# Fitting a minibinder to an ACT domain-containing protein from Thermoflavifilum

The surface this binder covers is an exposed β-strand edge and a largely nonpolar patch beside it, formed with a neighbouring helix and loop. The target is an ACT domain-containing protein from Thermoflavifilum, possibly just one domain of it, and the binder has 63 residues.

Target sequence: MKKDFSFIVYADNSFGILNRMINAFNRRRIRIRTLMASEDEQNPHTGSAGFILYTTEDMMRKVKPQIEKFIEVDHTHYEEGTTAFYQYLQQLSVEK

Starting binder: MSLAEKALDLLVEFFEDPEAVKEKAEKEKNPKLKEFIEEIFEQSKANGGVVVVDMDDLDDEMN

Predicted complex (target, then binder):
């Protein structure tokens, strides 16, 4: 059964890998409902990316380790629903 | 190529070369895509480089 997932990617300079992440989702036919990208103004090569993905949990278990294999990615987190995405977005906006 | 796919390509280019994307916006004939480019510039400036894109809104034109 397909559900919404919040998928948060903690990476160094996420803009450089954004296209590769989108391609990984598209190859698995994962629908991207919403995305967030951020570049730190003081450290333009450091950033984070977030997604709302519409897929199955089985697919999330497969795509998470795929994204974590990118050398720029430190770790990722996913949860069912959209709440974690918007909580993370709010934290980024406050810290800036 | 869908409108959503074109918008994602522009977002990636925006982070790499925002001046090139600004020039593309001036020549863009599709009003939804032009508005998208203007919005990412406004969001980035207002939110310190944070941009949020709702892909479902971009797909409304597909039928």
């Amino acid at each position: 059964m397909k559900k919404d997932f919040s998928f948060i990617v903690y990476a160094d300079n996420s803009f450089g890998i954004l296209n590769r992440m989108i391609n990984a989702f598209n190859r698995r036919r994962i629908r991207i409902r919403t995305l967030m990208a951020s570049e730190d103004e003081q450290n333009p090569h450091t950033g984070s990316a977030g997604f709302i993905l519409y897929t199955t949990e089985d697919m999330m278990r497969k795509v998470k380790p795929q994204i974590e294999k990118f050398i720029e990615v430190d770790h990722t987190h996913y949860e069912e629903g959209t709440t974690a995405f918007y909580q993370y977005l709010q934290q980024l906006s406050v810290e800036k | 190529m869908s409108l959503a796919e074109k918008a994602l390509d522009l977002l990636v280019e925006f982070f790499e070369d925002p001046e090139a994307v600004k020039e593309k916006a001036e020549k863009e004939k599709n009003p939804k895509l032009k508005e998208f480019i203007e919005e990412i510039f406004e969001q980035s400036k207002a939110n310190g480089g944070v941009v949020v894109v709702d892909m479902d809104d971009l797909d409304d034109e597909m039928n």

At the start, binder Gly49, Val51, Val53 and Met55 form backbone hydrogen bonds with target Glu39, Ala37, Leu35 and Arg33, respectively. The binder's first helix lies across the adjacent patch, and its Asp56 forms salt bridges with target Arg31 and Arg33.

All structures and outcomes here are computed predictions, untested by experiment. Each variant makes substitutions in the incumbent, the best binder so far, and is compared with it.

## 1. Asp60Lys

Would Asp60Lys likely compromise the binder's hold on the target?

Prediction: Unlikely; the hold would probably tighten, and this variant becomes the incumbent. Neither residue at this fourth-helix position keeps in contact with the target. Elsewhere, binder Leu11 meets target Leu35, while binder Phe15, Val53 and Asp56 lose some packing. These shifts do not explain the gain.

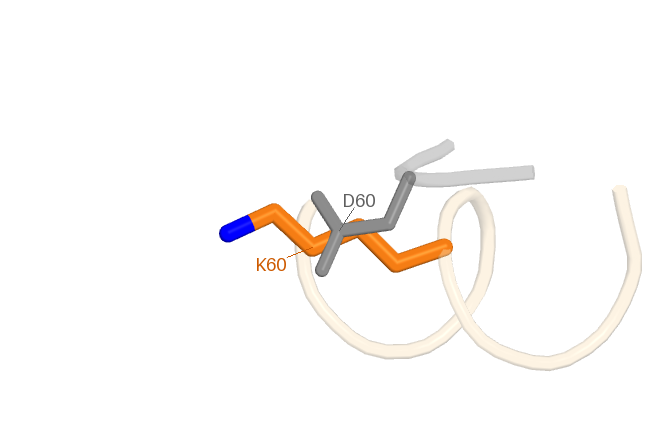
Asp60Lys, with the old side chain gray and the new one orange; target residues, blue in close-ups, are too distant to appear here. In every panel, a dashed line is a polar contact in that particular model; the text follows the consensus of the predictions, so the two can differ.

## 2. Gly49His

Does Gly49His render the binder less effective at binding the target?

Prediction: Yes, it is modelled as less effective and is dropped. In the loop before the binder's strand, histidine keeps the backbone hydrogen bond to target Glu39 and also rests against that residue. The cost may lie in the loop itself, since glycine allows backbone angles that other residues resist.

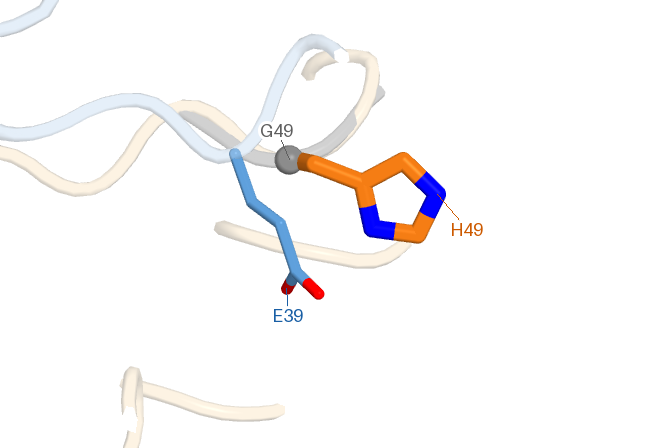
Gly49His with target Glu39.

## 3. Glu16Arg

What is the expected binding outcome of Glu16Arg relative to the incumbent?

Prediction: Likely impaired, so Glu16 stays. This first-helix glutamate hydrogen-bonds to the backbone of target Gly16, whereas arginine only grazes target Phe15. The site leads into a target helix, where exposed backbone NH groups plausibly suit a carboxylate better than a positive charge.

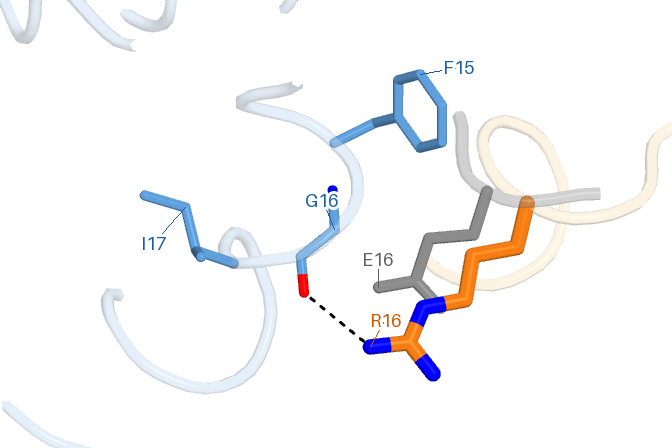
Glu16Arg with target Phe15, Gly16 and Ile17.

## 4. Asp54His

Would Asp54His likely weaken the binder's hold?

Prediction: Yes, it likely would, and the incumbent stands. On the binder's strand, aspartate just brushes target Arg33 and Thr34. Histidine lies against Thr34 and hydrogen-bonds to it, but binder Val50 loses contact with target Leu92. Giving up a negative charge near Arg33 may outweigh the new bond.

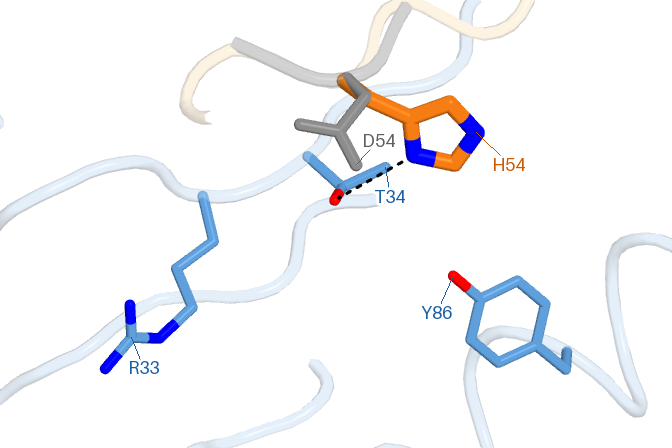
Asp54His with target Arg33, Thr34 and Tyr86.

## 5. Gly49Ala

Does Gly49Ala make the binder less effective?

Prediction: Yes, far less effective in the model, so it is discarded. Glycine's backbone bonds to target Glu39, but with alanine the binder cannot be placed reliably at all. Since the larger histidine does less harm, backbone geometry seems a better explanation than bulk alone.

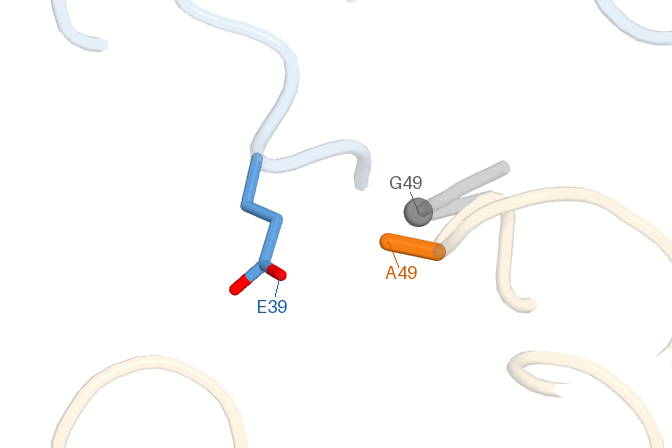
Gly49Ala with target Glu39.

## 6. Glu35Lys

How is Glu35Lys expected to bind relative to the incumbent?

Prediction: Likely better; Lys35 joins Lys60 in the new incumbent. This third-helix position has no lasting target contact before or after. The charge reversal could act on the binder's own fold or through longer-range electrostatics, but the contacts offer no explanation.

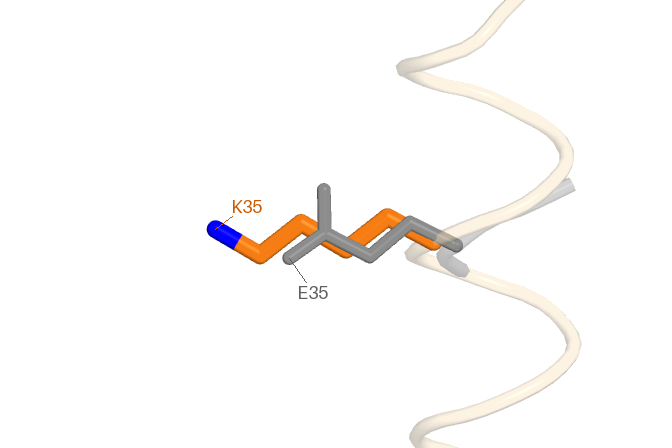
Glu35Lys, with no target residue near enough to draw.

## 7. Glu16Asp, Val50Leu and Val51Glu

Would Glu16Asp, Val50Leu and Val51Glu together compromise the hold?

Prediction: Yes, probably severely, and none is kept. In the incumbent, Glu16 touches target Phe15, Val50 meets target Leu92, and Val51 pairs with the backbone of target Ala37. The variant has no dependable bound arrangement. Replacing two strand-favoring valines may undermine the pairing, though no single substitution can be blamed.

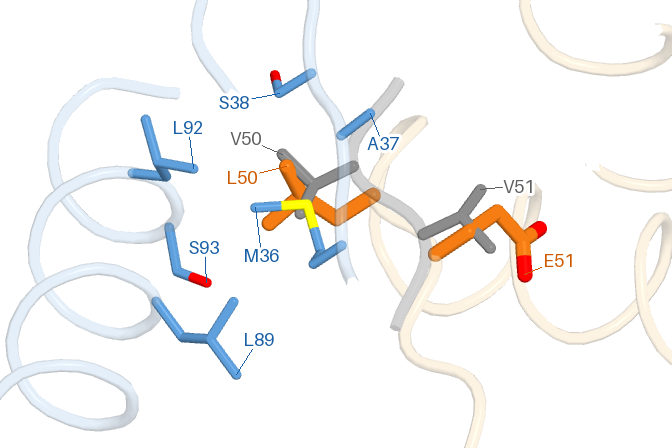
Val50Leu and Val51Glu with target Met36, Ala37, Ser38, Leu89, Leu92 and Ser93.

## 8. Leu11Trp

Does Leu11Trp render the binder less effective?

Prediction: No, it is computed to be more effective, and Trp11 enters the incumbent. From the first helix, leucine reaches only target Leu35, while tryptophan spreads over Leu35, Met36 and Ala37. Binder Leu8 and Val53 also close against Leu35, and Asp54 hydrogen-bonds to target Thr34, although Val12 loses target Asn19. The broad ring probably fills nonpolar space that leucine leaves open.

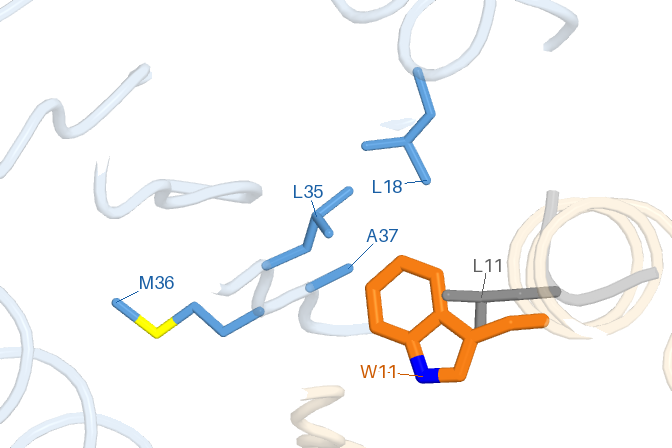
Leu11Trp with target Leu18, Leu35, Met36 and Ala37.

## 9. Trp11Ala, Gly49Tyr and Val53Glu

What binding outcome is expected from Trp11Ala, Gly49Tyr and Val53Glu?

Prediction: Likely greatly impaired, leaving the incumbent in place. No trustworthy binding position emerges. The variant removes the ring covering target Leu35 to Ala37, replaces the glycine bonded to target Glu39, and puts a charge where Val53 lies against target Leu35. Any of these could contribute.

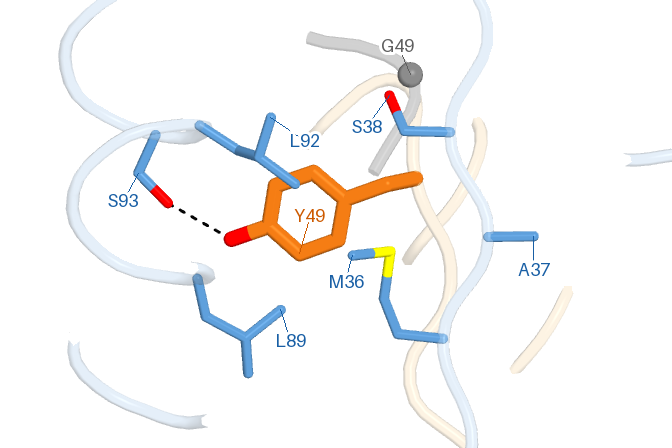
Gly49Tyr with target Met36, Ala37, Ser38, Leu89, Leu92 and Ser93.

## 10. Leu8Ile, Glu16Phe and Gly49Tyr

Would Leu8Ile, Glu16Phe and Gly49Tyr likely loosen the hold?

Prediction: Yes, likely by a wide margin, so all are dropped. Leu8 sits against target Leu35, whereas isoleucine only skims it and Ile22. Phe16 still touches target Phe15 but loses the hydrogen bond to Gly16. Tyr49 trades the backbone bond with target Glu39 for contact with Glu41. Extra packing along the first helix apparently cannot compensate, though the individual effects are not separated.

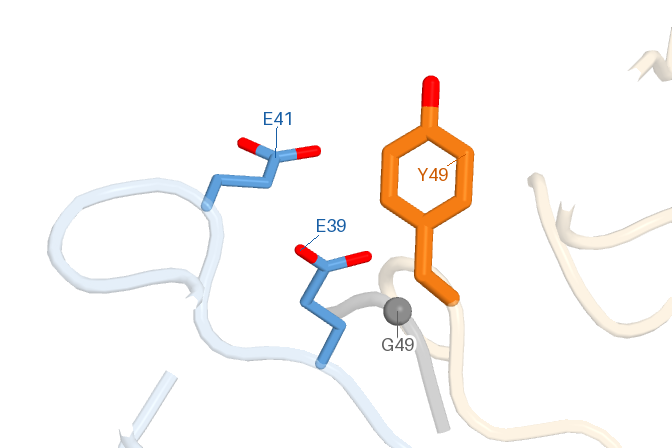
Gly49Tyr with target Glu39 and Glu41.

## 11. Lys6Gln, Val12Ala and Glu39Met

Do Lys6Gln, Val12Ala and Glu39Met make the binder less effective?

Prediction: No, the model rates it more effective, and all three carry forward. Binder positions 6 and 39, in the first and third helices, have no persistent target contact. Ala12 touches target Leu18 as valine does. Trp11 now also reaches target Leu18 and Ile22, Glu16 shifts its packing from target Phe15 to Asn13, and Asp54 loses its bond to target Thr34. The smaller alanine may let the helix settle closer, but the credit belongs to the set.

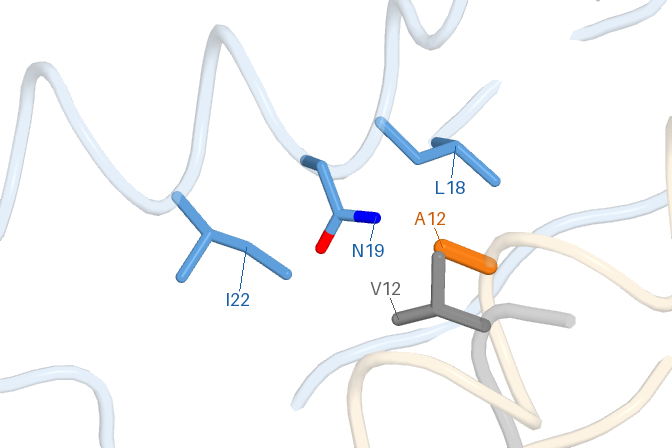
Val12Ala with target Leu18, Asn19 and Ile22.

## 12. Leu8Ile, Asp9Glu and Val53Ile

How should Leu8Ile, Asp9Glu and Val53Ile affect binding relative to the incumbent?

Prediction: Binding is likely comparable, and the incumbent stays. Ile8 touches target Leu35 more lightly than leucine, and Glu9 grazes target Asn19 as aspartate does. Ile53 preserves both the backbone bond and the packing with Leu35, as suits another β-branched, nonpolar residue.

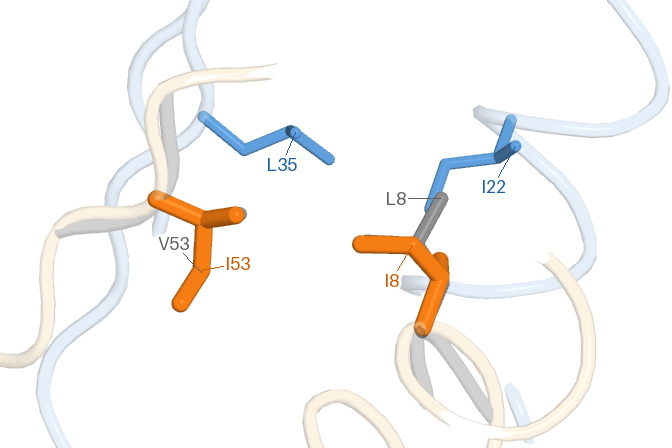
Val53Ile and Leu8Ile with target Ile22 and Leu35.

## 13. Asp9Ala

Would Asp9Ala likely compromise the hold?

Prediction: Unlikely; the hold probably stays about the same, and Asp9 remains. Alanine gives up a glancing contact between the first helix and target Asn19, which appears to contribute little.

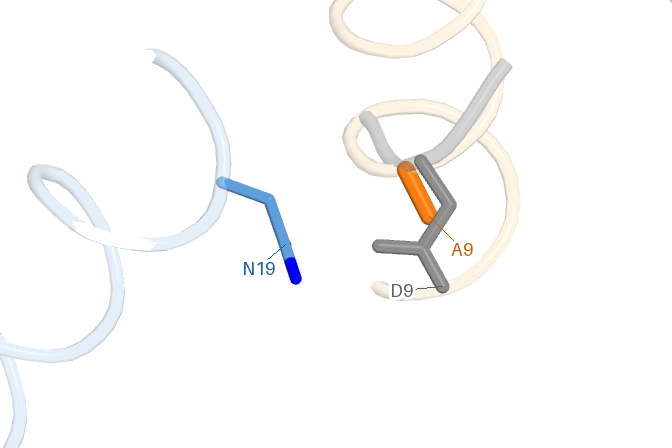
Asp9Ala with target Asn19.

## 14. Ser44Asn

Does Ser44Asn render the binder less effective?

Prediction: Yes, it is modelled as much less effective and is set aside. Serine, in the third helix, lightly touches target Glu39. Asparagine hydrogen-bonds to it, and binder Glu16 regains contact with target Phe15. These gains do not explain the drop; perhaps the larger residue disturbs the nearby Gly49 loop.

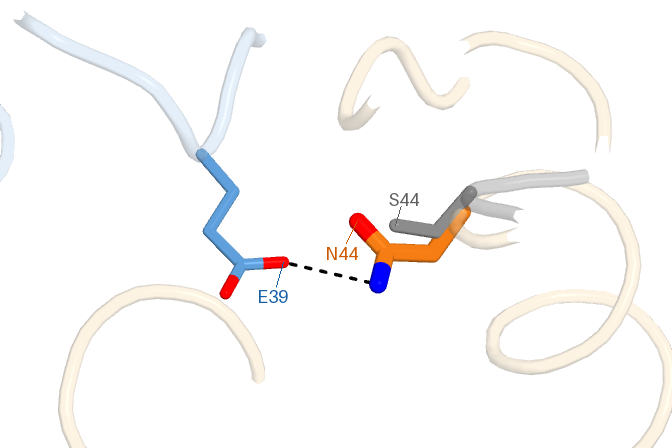
Ser44Asn with target Glu39.

## 15. Asp59Asn

What is the expected binding outcome of Asp59Asn?

Prediction: Likely comparable to the incumbent, which is retained. Neither side chain at this fourth-helix position engages the target consistently, and the negative charge seems dispensable.

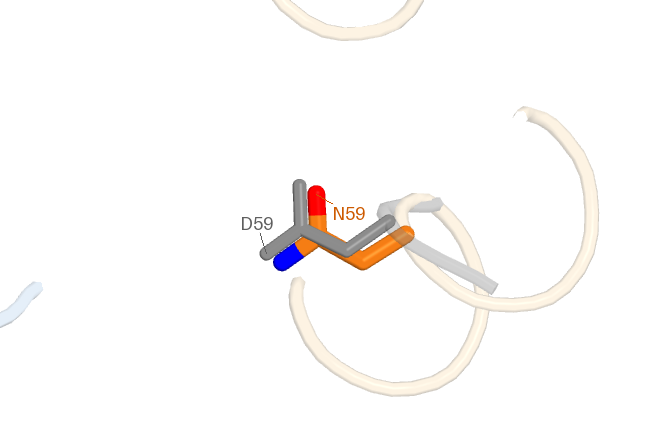
Asp59Asn, with no target residue within drawing range.

## 16. Glu5Asp

Would Glu5Asp likely weaken the hold?

Prediction: Unlikely; it probably changes little, so Glu5 stays. The substitution shortens a first-helix side chain while keeping its charge, and neither form has a regular partner on the target.

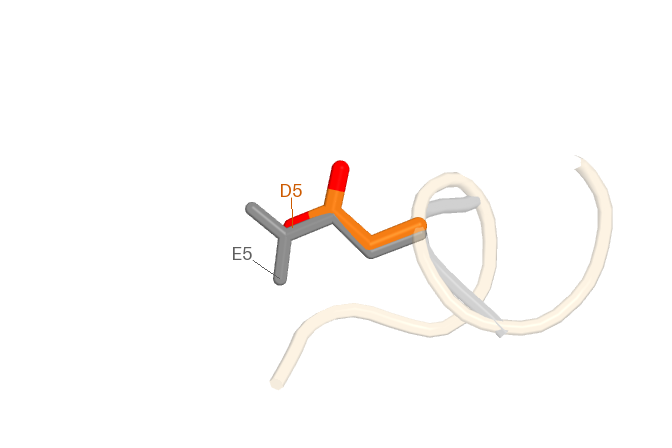
Glu5Asp, with no target residue nearby to show.

## 17. Asp9Glu

Does Asp9Glu alone make the binder less effective?

Prediction: No, it is computed to be about equally effective and is not adopted. Both acids merely brush target Asn19. Binder Ala12 gains contact with Asn19, and Glu16 bonds to the backbone of target Ser14, without evident benefit. Together with the alanine variant, this suggests that position 9 is permissive.

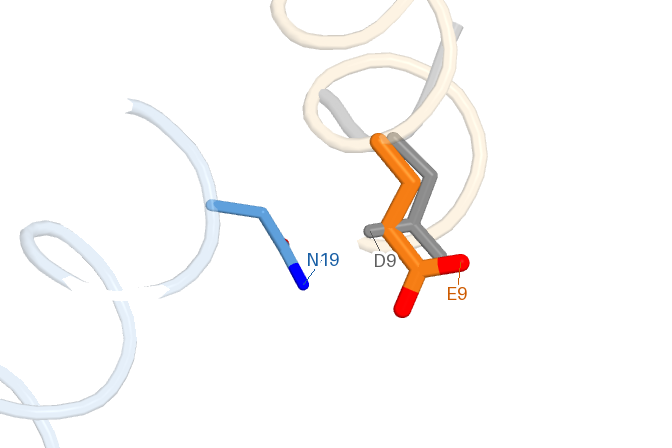
Asp9Glu with target Asn19.

## 18. Asp56Arg

How is Asp56Arg expected to compare with the incumbent in binding?

Prediction: Likely on a par, and Asp56 remains. This fourth-helix aspartate forms a salt bridge with target Arg31, whereas arginine finds no stable partner. The bridge apparently adds little, perhaps because water competes for charges at the rim of the interface.

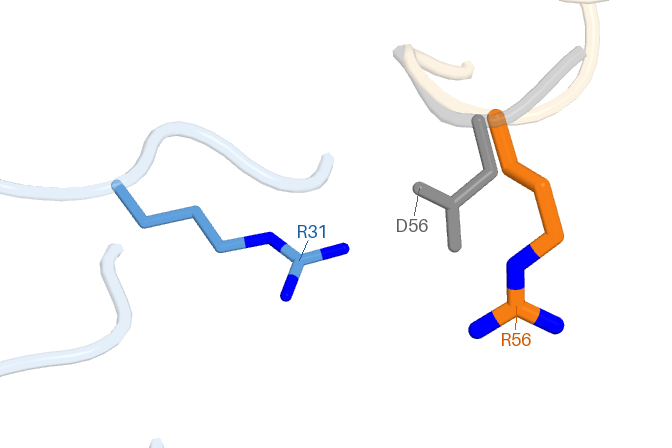
Asp56Arg with target Arg31.

## 19. Gly49Ala, Val50Ile and Val51Leu

Would Gly49Ala, Val50Ile and Val51Leu likely compromise the hold?

Prediction: Yes, likely drastically, and the incumbent stands. Gly49 and Val51 bond to the backbone of target Glu39 and Ala37, while Val50 nestles against target Ser38 and Leu92. With the substitutions, the binder's placement becomes uncertain. Gly49Ala does this alone in variant 5, so the valine replacements cannot be judged here.

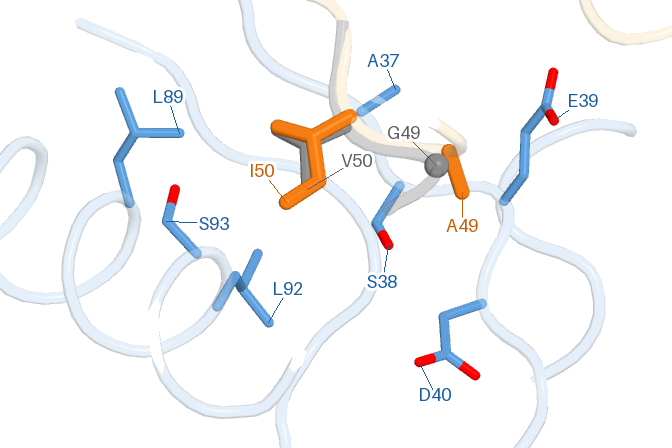
Val50Ile and Gly49Ala with target Ala37, Ser38, Glu39, Asp40, Leu89, Leu92 and Ser93.

## What does this target want from a binder?

The best design is variant 11, which carries Lys6Gln, Leu11Trp, Val12Ala, Glu35Lys, Glu39Met and Asp60Lys. It is predicted to bind far better than the starting binder, with a confidently modelled interface.

Final binder: MSLAEQALDLWAEFFEDPEAVKEKAEKEKNPKLKKFIEMIFEQSKANGGVVVVDMDDLDKEMN

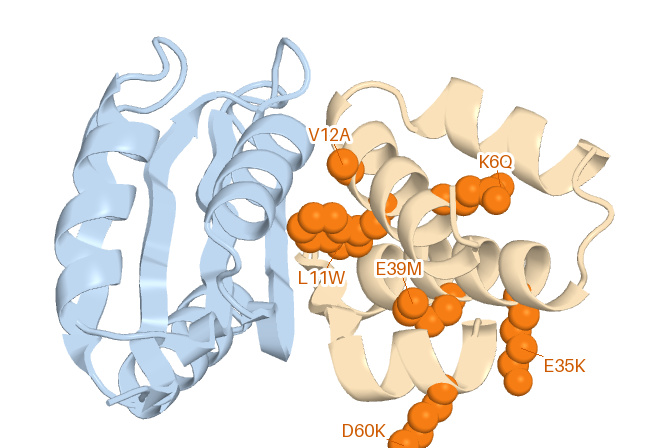
The whole final complex, with the target pale blue, the binder pale orange and side chains that differ from the start as orange spheres.

The predictions favor a binder that pairs with the target's strand edge through the backbones of Gly49, Val51, Val53 and Met55. Nonpolar side chains accompany the pairing: binder Val50 meets target Leu92, Val52 meets Met36 and Leu89, and Val53 and Met55 meet Leu35. Isoleucine appears acceptable at position 53.

On the first helix, they favor a large aromatic at position 11, where tryptophan covers target Leu18, Ile22 and Leu35 to Ala37. Binder Leu8, the small Ala12 and Phe15 complete the patch, and Glu16 offers a carboxylate to the target backbone around Gly16. Away from the interface, lysines at binder positions 35 and 60 are favored for unclear reasons, while positions 5, 9, 56 and 59 tolerate the substitutions tried.

The predictions disfavor replacing Gly49, putting arginine at position 16, or introducing Asn44 or His54, even though those last two add hydrogen bonds. Charged residues at strand positions 51 and 53 also look risky, although they are tested only alongside other substitutions.